The target is an ArsR family transcriptional regulator from Alphaproteobacteria.

Target sequence: MDKLTRLPEINRVLDLDKIVHEPARLVILAILHSVEAADFSYLMVQTGLTQGNLSTHLTKLEAAGLVDITKDFKGKRPRTELRITETGRGSLKAHGKALNSLFRMLEII

Starting binder sequence: MLTEKEKKAKKYFKKFENYLKEKGYSEEFRELMMSAAVLAWLQFGKAEEFIDEDGNFDFSKLQ

A model of the two together, with the target as the first chain:
Amino acid sequence: MDKLTRLPEINRVLDLDKIVHEPARLVILAILHSVEAADFSYLMVQTGLTQGNLSTHLTKLEAAGLVDITKDFKGKRPRTELRITETGRGSLKAHGKALNSLFRMLEII
Amino acid sequence: MLTEKEKKAKKYFKKFENYLKEKGYSEEFRELMMSAAVLAWLQFGKAEEFIDEDGNFDFSKLQ
Repeated sequence: MDKLTRLPEINRVLDLDKIVHEPARLVILAILHSVEAADFSYLMVQTGLTQGNLSTHLTKLEAAGLVDITKDFKGKRPRTELRITETGRGSLKAHGKALNSLFRMLEII
Repeated sequence: MLTEKEKKAKKYFKKFENYLKEKGYSEEFRELMMSAAVLAWLQFGKAEEFIDEDGNFDFSKLQ
């Protein structure tokens, strides 16, 4: 009888933890939290990720509701703008804080 | 009690934390970045491949 493990609210929380638990996505969210908004080129430079790798992570973050992706123009240049959502800030803080506390308790940091 | 592998990794995490402090990042941002560094180490096993001599973390090695 797995009724408790199939509650939608519990499964949503577990799914968000999996998304944020990835080191690259945690870094992306941390950067977007600190600068409010960034374009794709800025994130490539700051993370050092390849274009394809960064795009894949951003797609997963957007699908989970943690990042908003807006395509517009800066002058005549195409621009992809990334913003962390309020859900993204909440998930980032909860997961990142829990991990930091755990890692300090284990004395690895 | 840390293992020898963990002690080695901790030296690199210390370098990264000092780098972040020298850059003036907030405590909150530093905490998040340190968590990411440990997670990367747990997945790939070698902190020295991600953190250079100056303490910079090379996230391009995250696949």

Every structure and binding outcome here is computed, and none has been measured.

What happens when the binder's Val38 changes to Ile and its Trp41 to Phe? Predicted affinity increases, and this candidate becomes the running best. Both positions lie in the binder's second helix and give up contact with the target's Ile108. Ile38 keeps target Phe103 and adds Leu99, while binder Phe41 and Phe13 also meet Phe103. A snugger hydrophobic cluster around that ring may explain the gain, though neither replacement is tested alone.

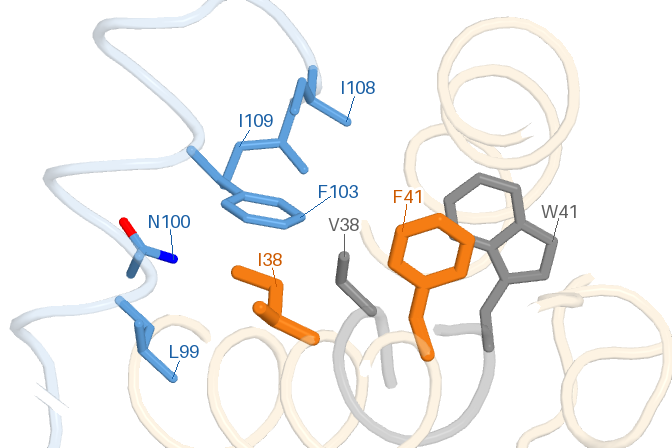
Val38 to Ile and Trp41 to Phe, with old side chains gray, new ones orange, and target residues, including Leu99, Phe103 and Ile108, blue. These views use one predicted model apiece and draw its polar contacts as dashes; the description keeps to bonds found in a majority of the models.

How does Glu28 to His, early in the same helix, fare? It is predicted to weaken binding greatly, and the binder can no longer be placed reliably. Glu28 makes a hydrogen bond to target His33 and a salt bridge with Lys97. Histidine lacks the negative charge that probably suits this site.

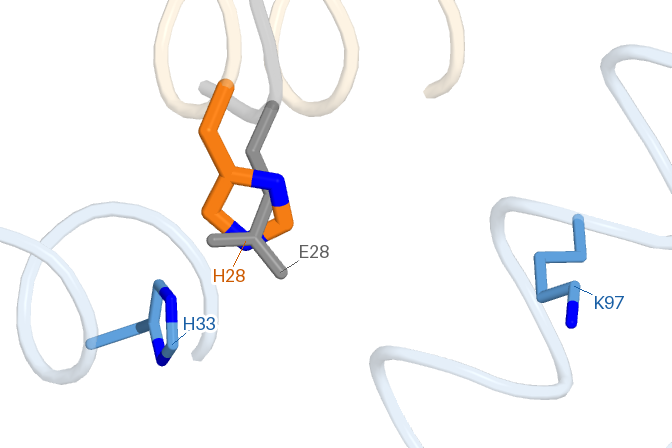
Glu28 to His beside target His33 and Lys97.

What about Lys10 to Leu with Leu32 to Gln? The candidate ranks far lower, with no dependable bound arrangement. Lys10, in the first helix, hydrogen-bonds to the backbone of target Glu107, which a leucine side chain cannot do. Leu32 rests against target Ala30, Leu92, Gly96 and Lys97, a largely nonpolar patch that may suit glutamine poorly. Either change could be responsible.

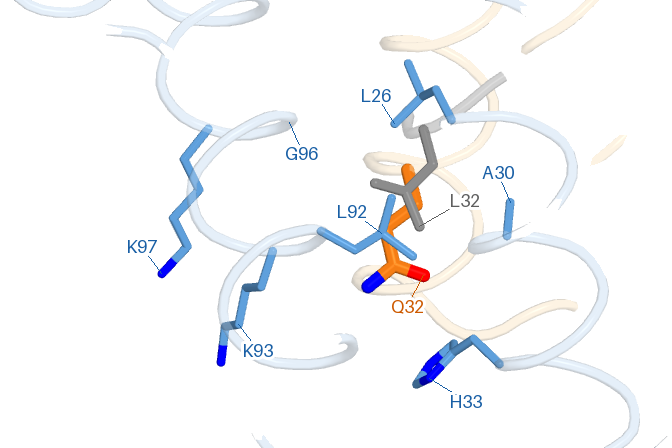
Leu32 to Gln among target Ala30, Leu92, Gly96 and Lys97.

What follows from Ala36 to Phe and Ser60 to Leu? The predicted loss is large, and the binder's placement becomes uncertain. Ala36, in the second helix, sits against target Leu26, where a phenyl ring may not fit. Ser60, in the terminal loop, only grazes target Thr47 and Gly48, but its replacement could contribute too.

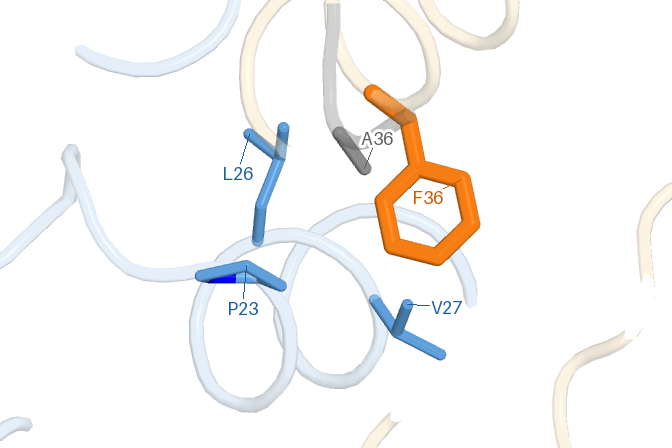
Ala36 to Phe near target Pro23, Leu26 and Val27.

How does the interface respond to Ser35 to His and Gln43 to Gly? The modelled interface deteriorates sharply. Ser35 hydrogen-bonds to the backbone of target Gly96, whereas histidine spreads across Gly96, Leu99, Asn100 and Phe103. The binder shifts, and its Glu6 and Lys10 let go of the target's tail. Gly43 drops a contact with target Met1. Crowding at position 35 and a glycine-loosened helix are both plausible causes.

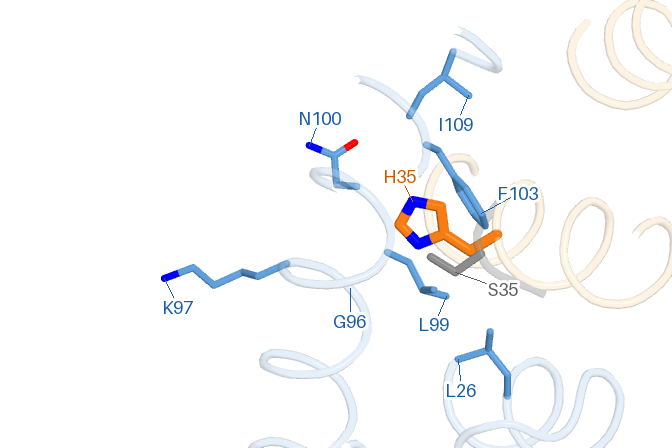
Ser35 to His beside target Gly96, Leu99, Asn100 and Phe103.

What does Ala36 to Val do? It is predicted to strengthen binding and joins the running best. Valine keeps the contact with target Leu26 and also reaches Val27, apparently filling a small hydrophobic space. The gain comes even though binder Glu17 loses its salt bridge with target Arg104.

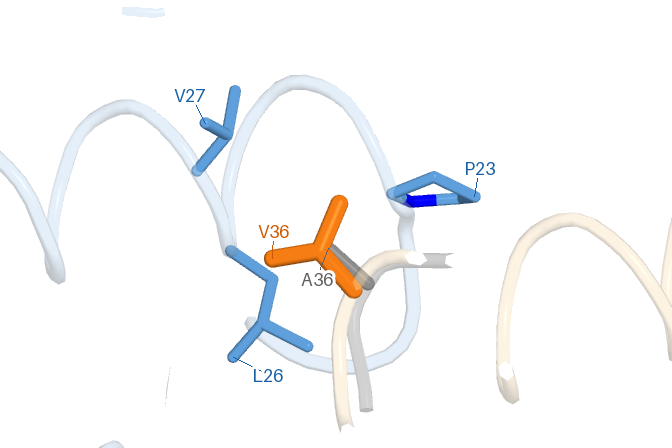
Ala36 to Val near target Pro23, Leu26 and Val27.

Where does Val36 to Ala with Phe41 to Tyr rank? It ranks lower than the running best. Alanine gives up target Val27, while tyrosine meets target Phe103 as phenylalanine does. A new hydrogen bond from the binder's Gln63 backbone to target His57 does not compensate. Given the previous candidate, losing valine is the likely cause, though tyrosine's own effect is unknown.

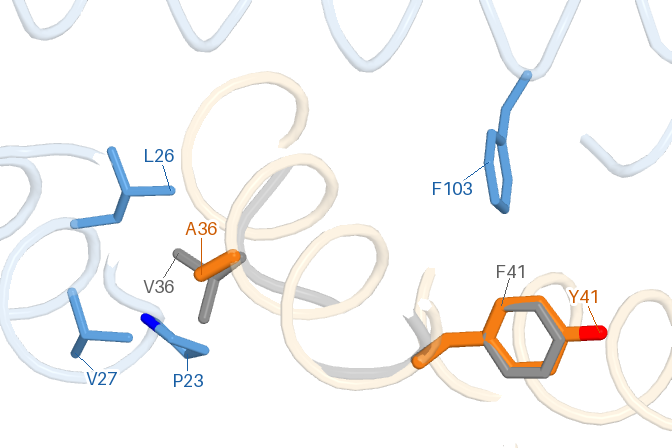
Val36 to Ala and Phe41 to Tyr with target Leu26, Val27 and Phe103.

What comes of Gln43 to Met and Gln63 to Arg? Predicted affinity decreases steeply. Methionine keeps glutamine's contact with target Pro23, but binder Ala40 loses its own. At the binder's last position, arginine trades contact with target Asn53 for a hydrogen bond from its backbone to target His57. These modest changes do not explain so large a drop.

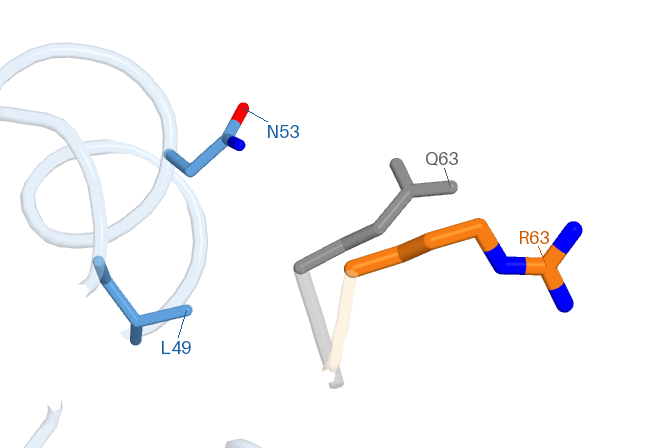
Gln63 to Arg near target Leu49 and Asn53.

What if Phe29 to Leu, Ser35 to Phe, Ser60 to Leu and Leu62 to Tyr come together? The candidate ranks far lower and yields no trustworthy complex. In the running best, Phe29 touches target Ala30 and Ser34, Ser35 meets target Leu99, Ser60 forms a backbone hydrogen bond with target Thr47, and Leu62 covers target Pro23 and Ala24. Bulk at position 35 is again a suspect, but cannot be singled out.

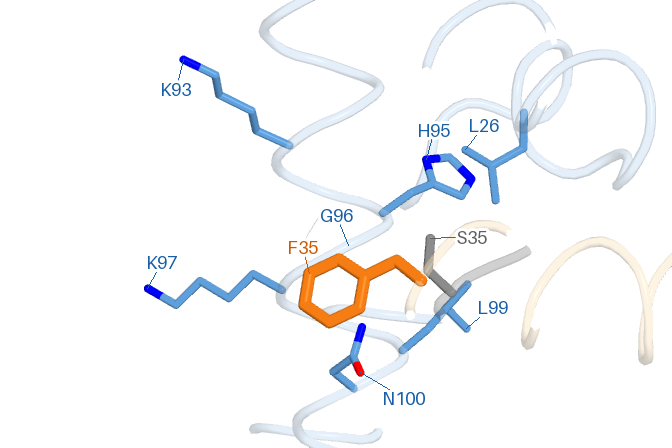
Ser35 to Phe, overlaid on the earlier design's pose, near target Gly96, Leu99 and Asn100.

How do Ile38 to Val and Leu39 to Phe fare? They bring a large predicted loss, leaving the binding mode unresolved. Ile38 lies against target Leu99, Asn100 and Phe103, and Leu39 nestles among target His21, Glu22, Pro23 and Leu26. Since the starting design accommodates Val38, the bigger, rigid ring at position 39 seems the likelier problem.

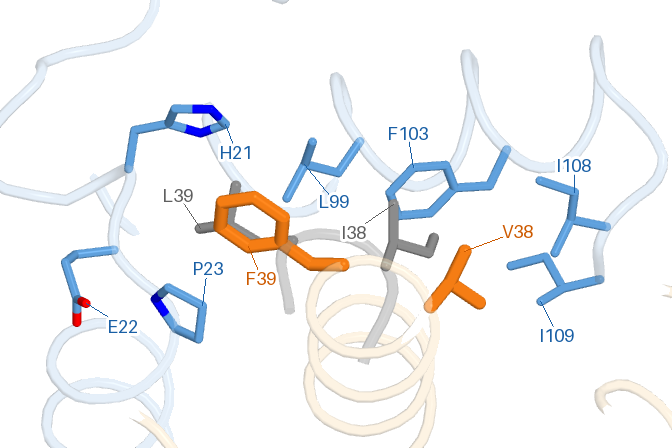
Leu39 to Phe and Ile38 to Val with target His21, Pro23, Leu99 and Phe103.

What is the effect of Leu32 to Phe, Ser35 to Ala, Ile38 to Pro and Phe59 to Pro? Binding is predicted to weaken greatly, and no reliable placement emerges. The original residues touch, respectively, the target's Leu92, its Leu99, its Phe103 patch, and its Val27 and Thr47. Proline at position 38 may disrupt the main binding helix, although the other replacements could share the blame.

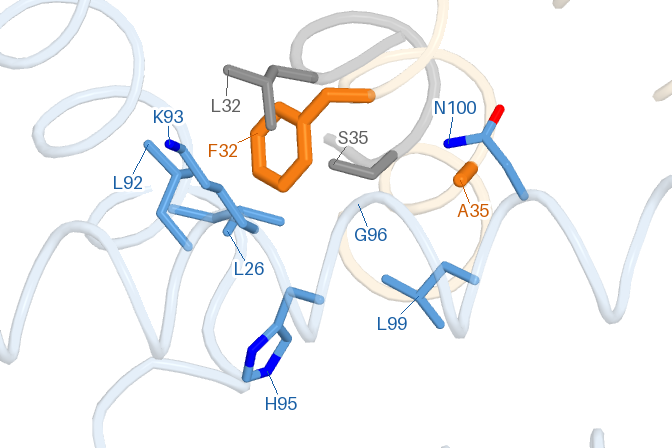
Ser35 to Ala and Leu32 to Phe, overlaid on the earlier design's pose, near target Leu92, Gly96 and Leu99.

What does Leu32 to Ile do alone? Predicted affinity is essentially unchanged, so the running best keeps leucine. Isoleucine retains target Leu92 and adds Ala30, but binder Glu28 loses its hydrogen bond to target His33, and binder Met33 leaves target Val27. These changes may roughly cancel.

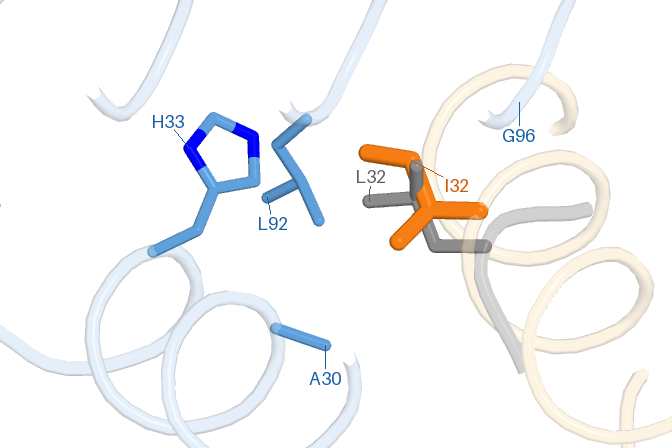
Leu32 to Ile among target Ala30, His33, Leu92 and Gly96.

What happens with Ile38 to Val, Leu39 to Phe, Phe41 to Tyr and Gln43 to Met combined? The candidate ranks far lower, without a credible docked structure. The replaced residues span the target's patches around Phe103 and Pro23. The first two replacements already produce a large predicted loss as a pair, and adding the others does not rescue it.

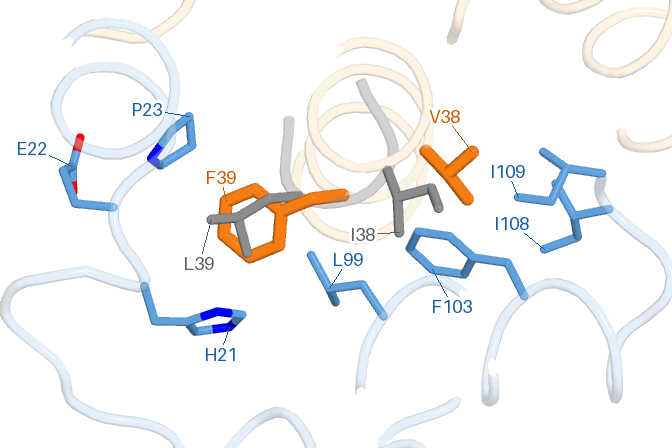
Leu39 to Phe and Ile38 to Val beside target Glu22, Pro23, Leu99 and Phe103.

How about Phe13 to Lys with Ser60 to Ile? Predicted affinity decreases greatly, and where the binder sits becomes unclear. Phe13 reaches from the first helix to target Phe103, Ile108 and Ile109, a greasy cluster unlikely to welcome a charge. Branched isoleucine might also disturb the loop where Ser60 meets target Thr47 and Gly48.

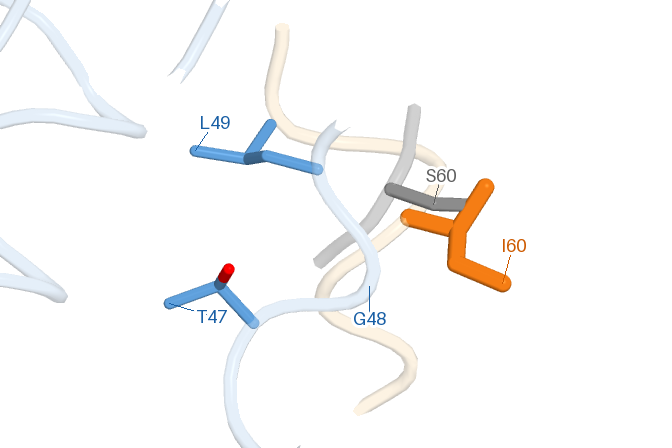
Ser60 to Ile beside target Thr47, Gly48 and Leu49.

What results from Gln43 to Lys, Phe50 to Tyr, Phe59 to Pro and Leu62 to Phe? The modelled interface improves, and all four enter the running best. Lys43 keeps contact with target Pro23 and adds a salt bridge with Glu22. Phe62 covers target Pro23 and Ala24 as leucine does, Pro59 keeps target Thr47 but gives up Val27, and position 50 makes no lasting contact either way. The new charge pair is an appealing explanation, but no candidate isolates it.

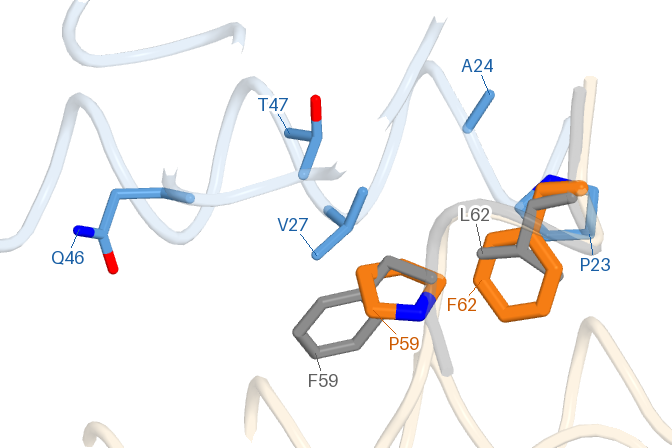
Phe59 to Pro and Leu62 to Phe with target Pro23, Ala24, Val27 and Thr47.

What do Phe13 to Ile and Ile38 to Met do? Together they cause a large predicted loss. Ile13 only brushes target Phe103, Ile108 and Ile109, where the aromatic ring sits firmly. Met38 keeps isoleucine's contacts and adds target Ile109, but binder Lys10 loses its hydrogen bond to target Glu107, and binder Glu28 its salt bridge with target Lys93. Methionine's longer reach apparently cannot make up for a looser hold by the first helix.

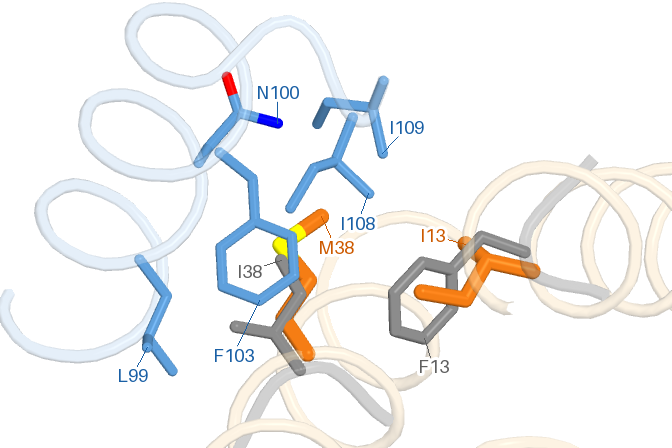
Ile38 to Met and Phe13 to Ile with target Leu99, Phe103, Ile108 and Ile109.

The best design overall carries Ala36 to Val, Val38 to Ile, Trp41 to Phe, Gln43 to Lys, Phe50 to Tyr, Phe59 to Pro and Leu62 to Phe. It ranks far higher than the start, and its interface is predicted with confidence.

Final binder sequence: MLTEKEKKAKKYFKKFENYLKEKGYSEEFRELMMSVAILAFLKFGKAEEYIDEDGNFDPSKFQ

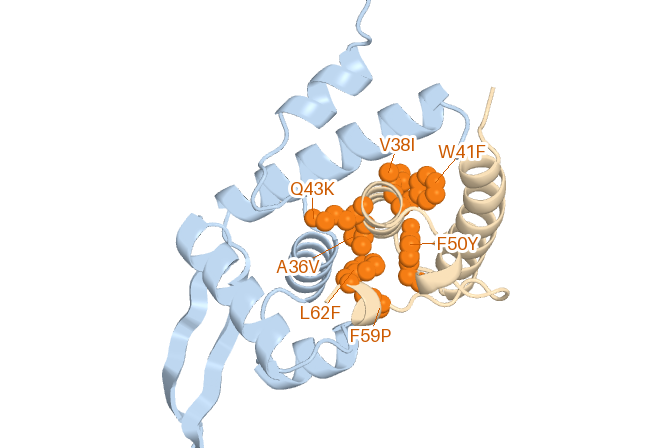
The final complex, with the target pale blue, the binder pale orange and side chains that differ from the start as orange spheres.

Against this target, the predictions favor a helix with a closely fitted hydrophobic face. Binder Ile38, Phe41 and Leu42, joined by aromatic Phe13, gather around target Phe103, while binder Leu39 fits beside target Pro23 and Leu26. Position 36 prefers valine to alanine against target Leu26 and Val27, the only gain traced to a single replacement. Position 32 accepts leucine or isoleucine, and position 35 probably needs to stay small.

Around that core, the predictions favor complementary polar groups: binder Glu28 near target His33 and Lys93, binder Lys43 beside target Glu22, and binder Lys10 at the backbone of target Glu107. In the terminal loop, they favor keeping Ser60 against target Thr47 and a hydrophobic residue at position 62 over target Pro23 and Ala24. They disfavor trading the acid at position 28 for histidine. On the less certain evidence of combined replacements, they also argue against rings at positions 35, 36 and 39, proline within the binding helix, and removing the ring at position 13.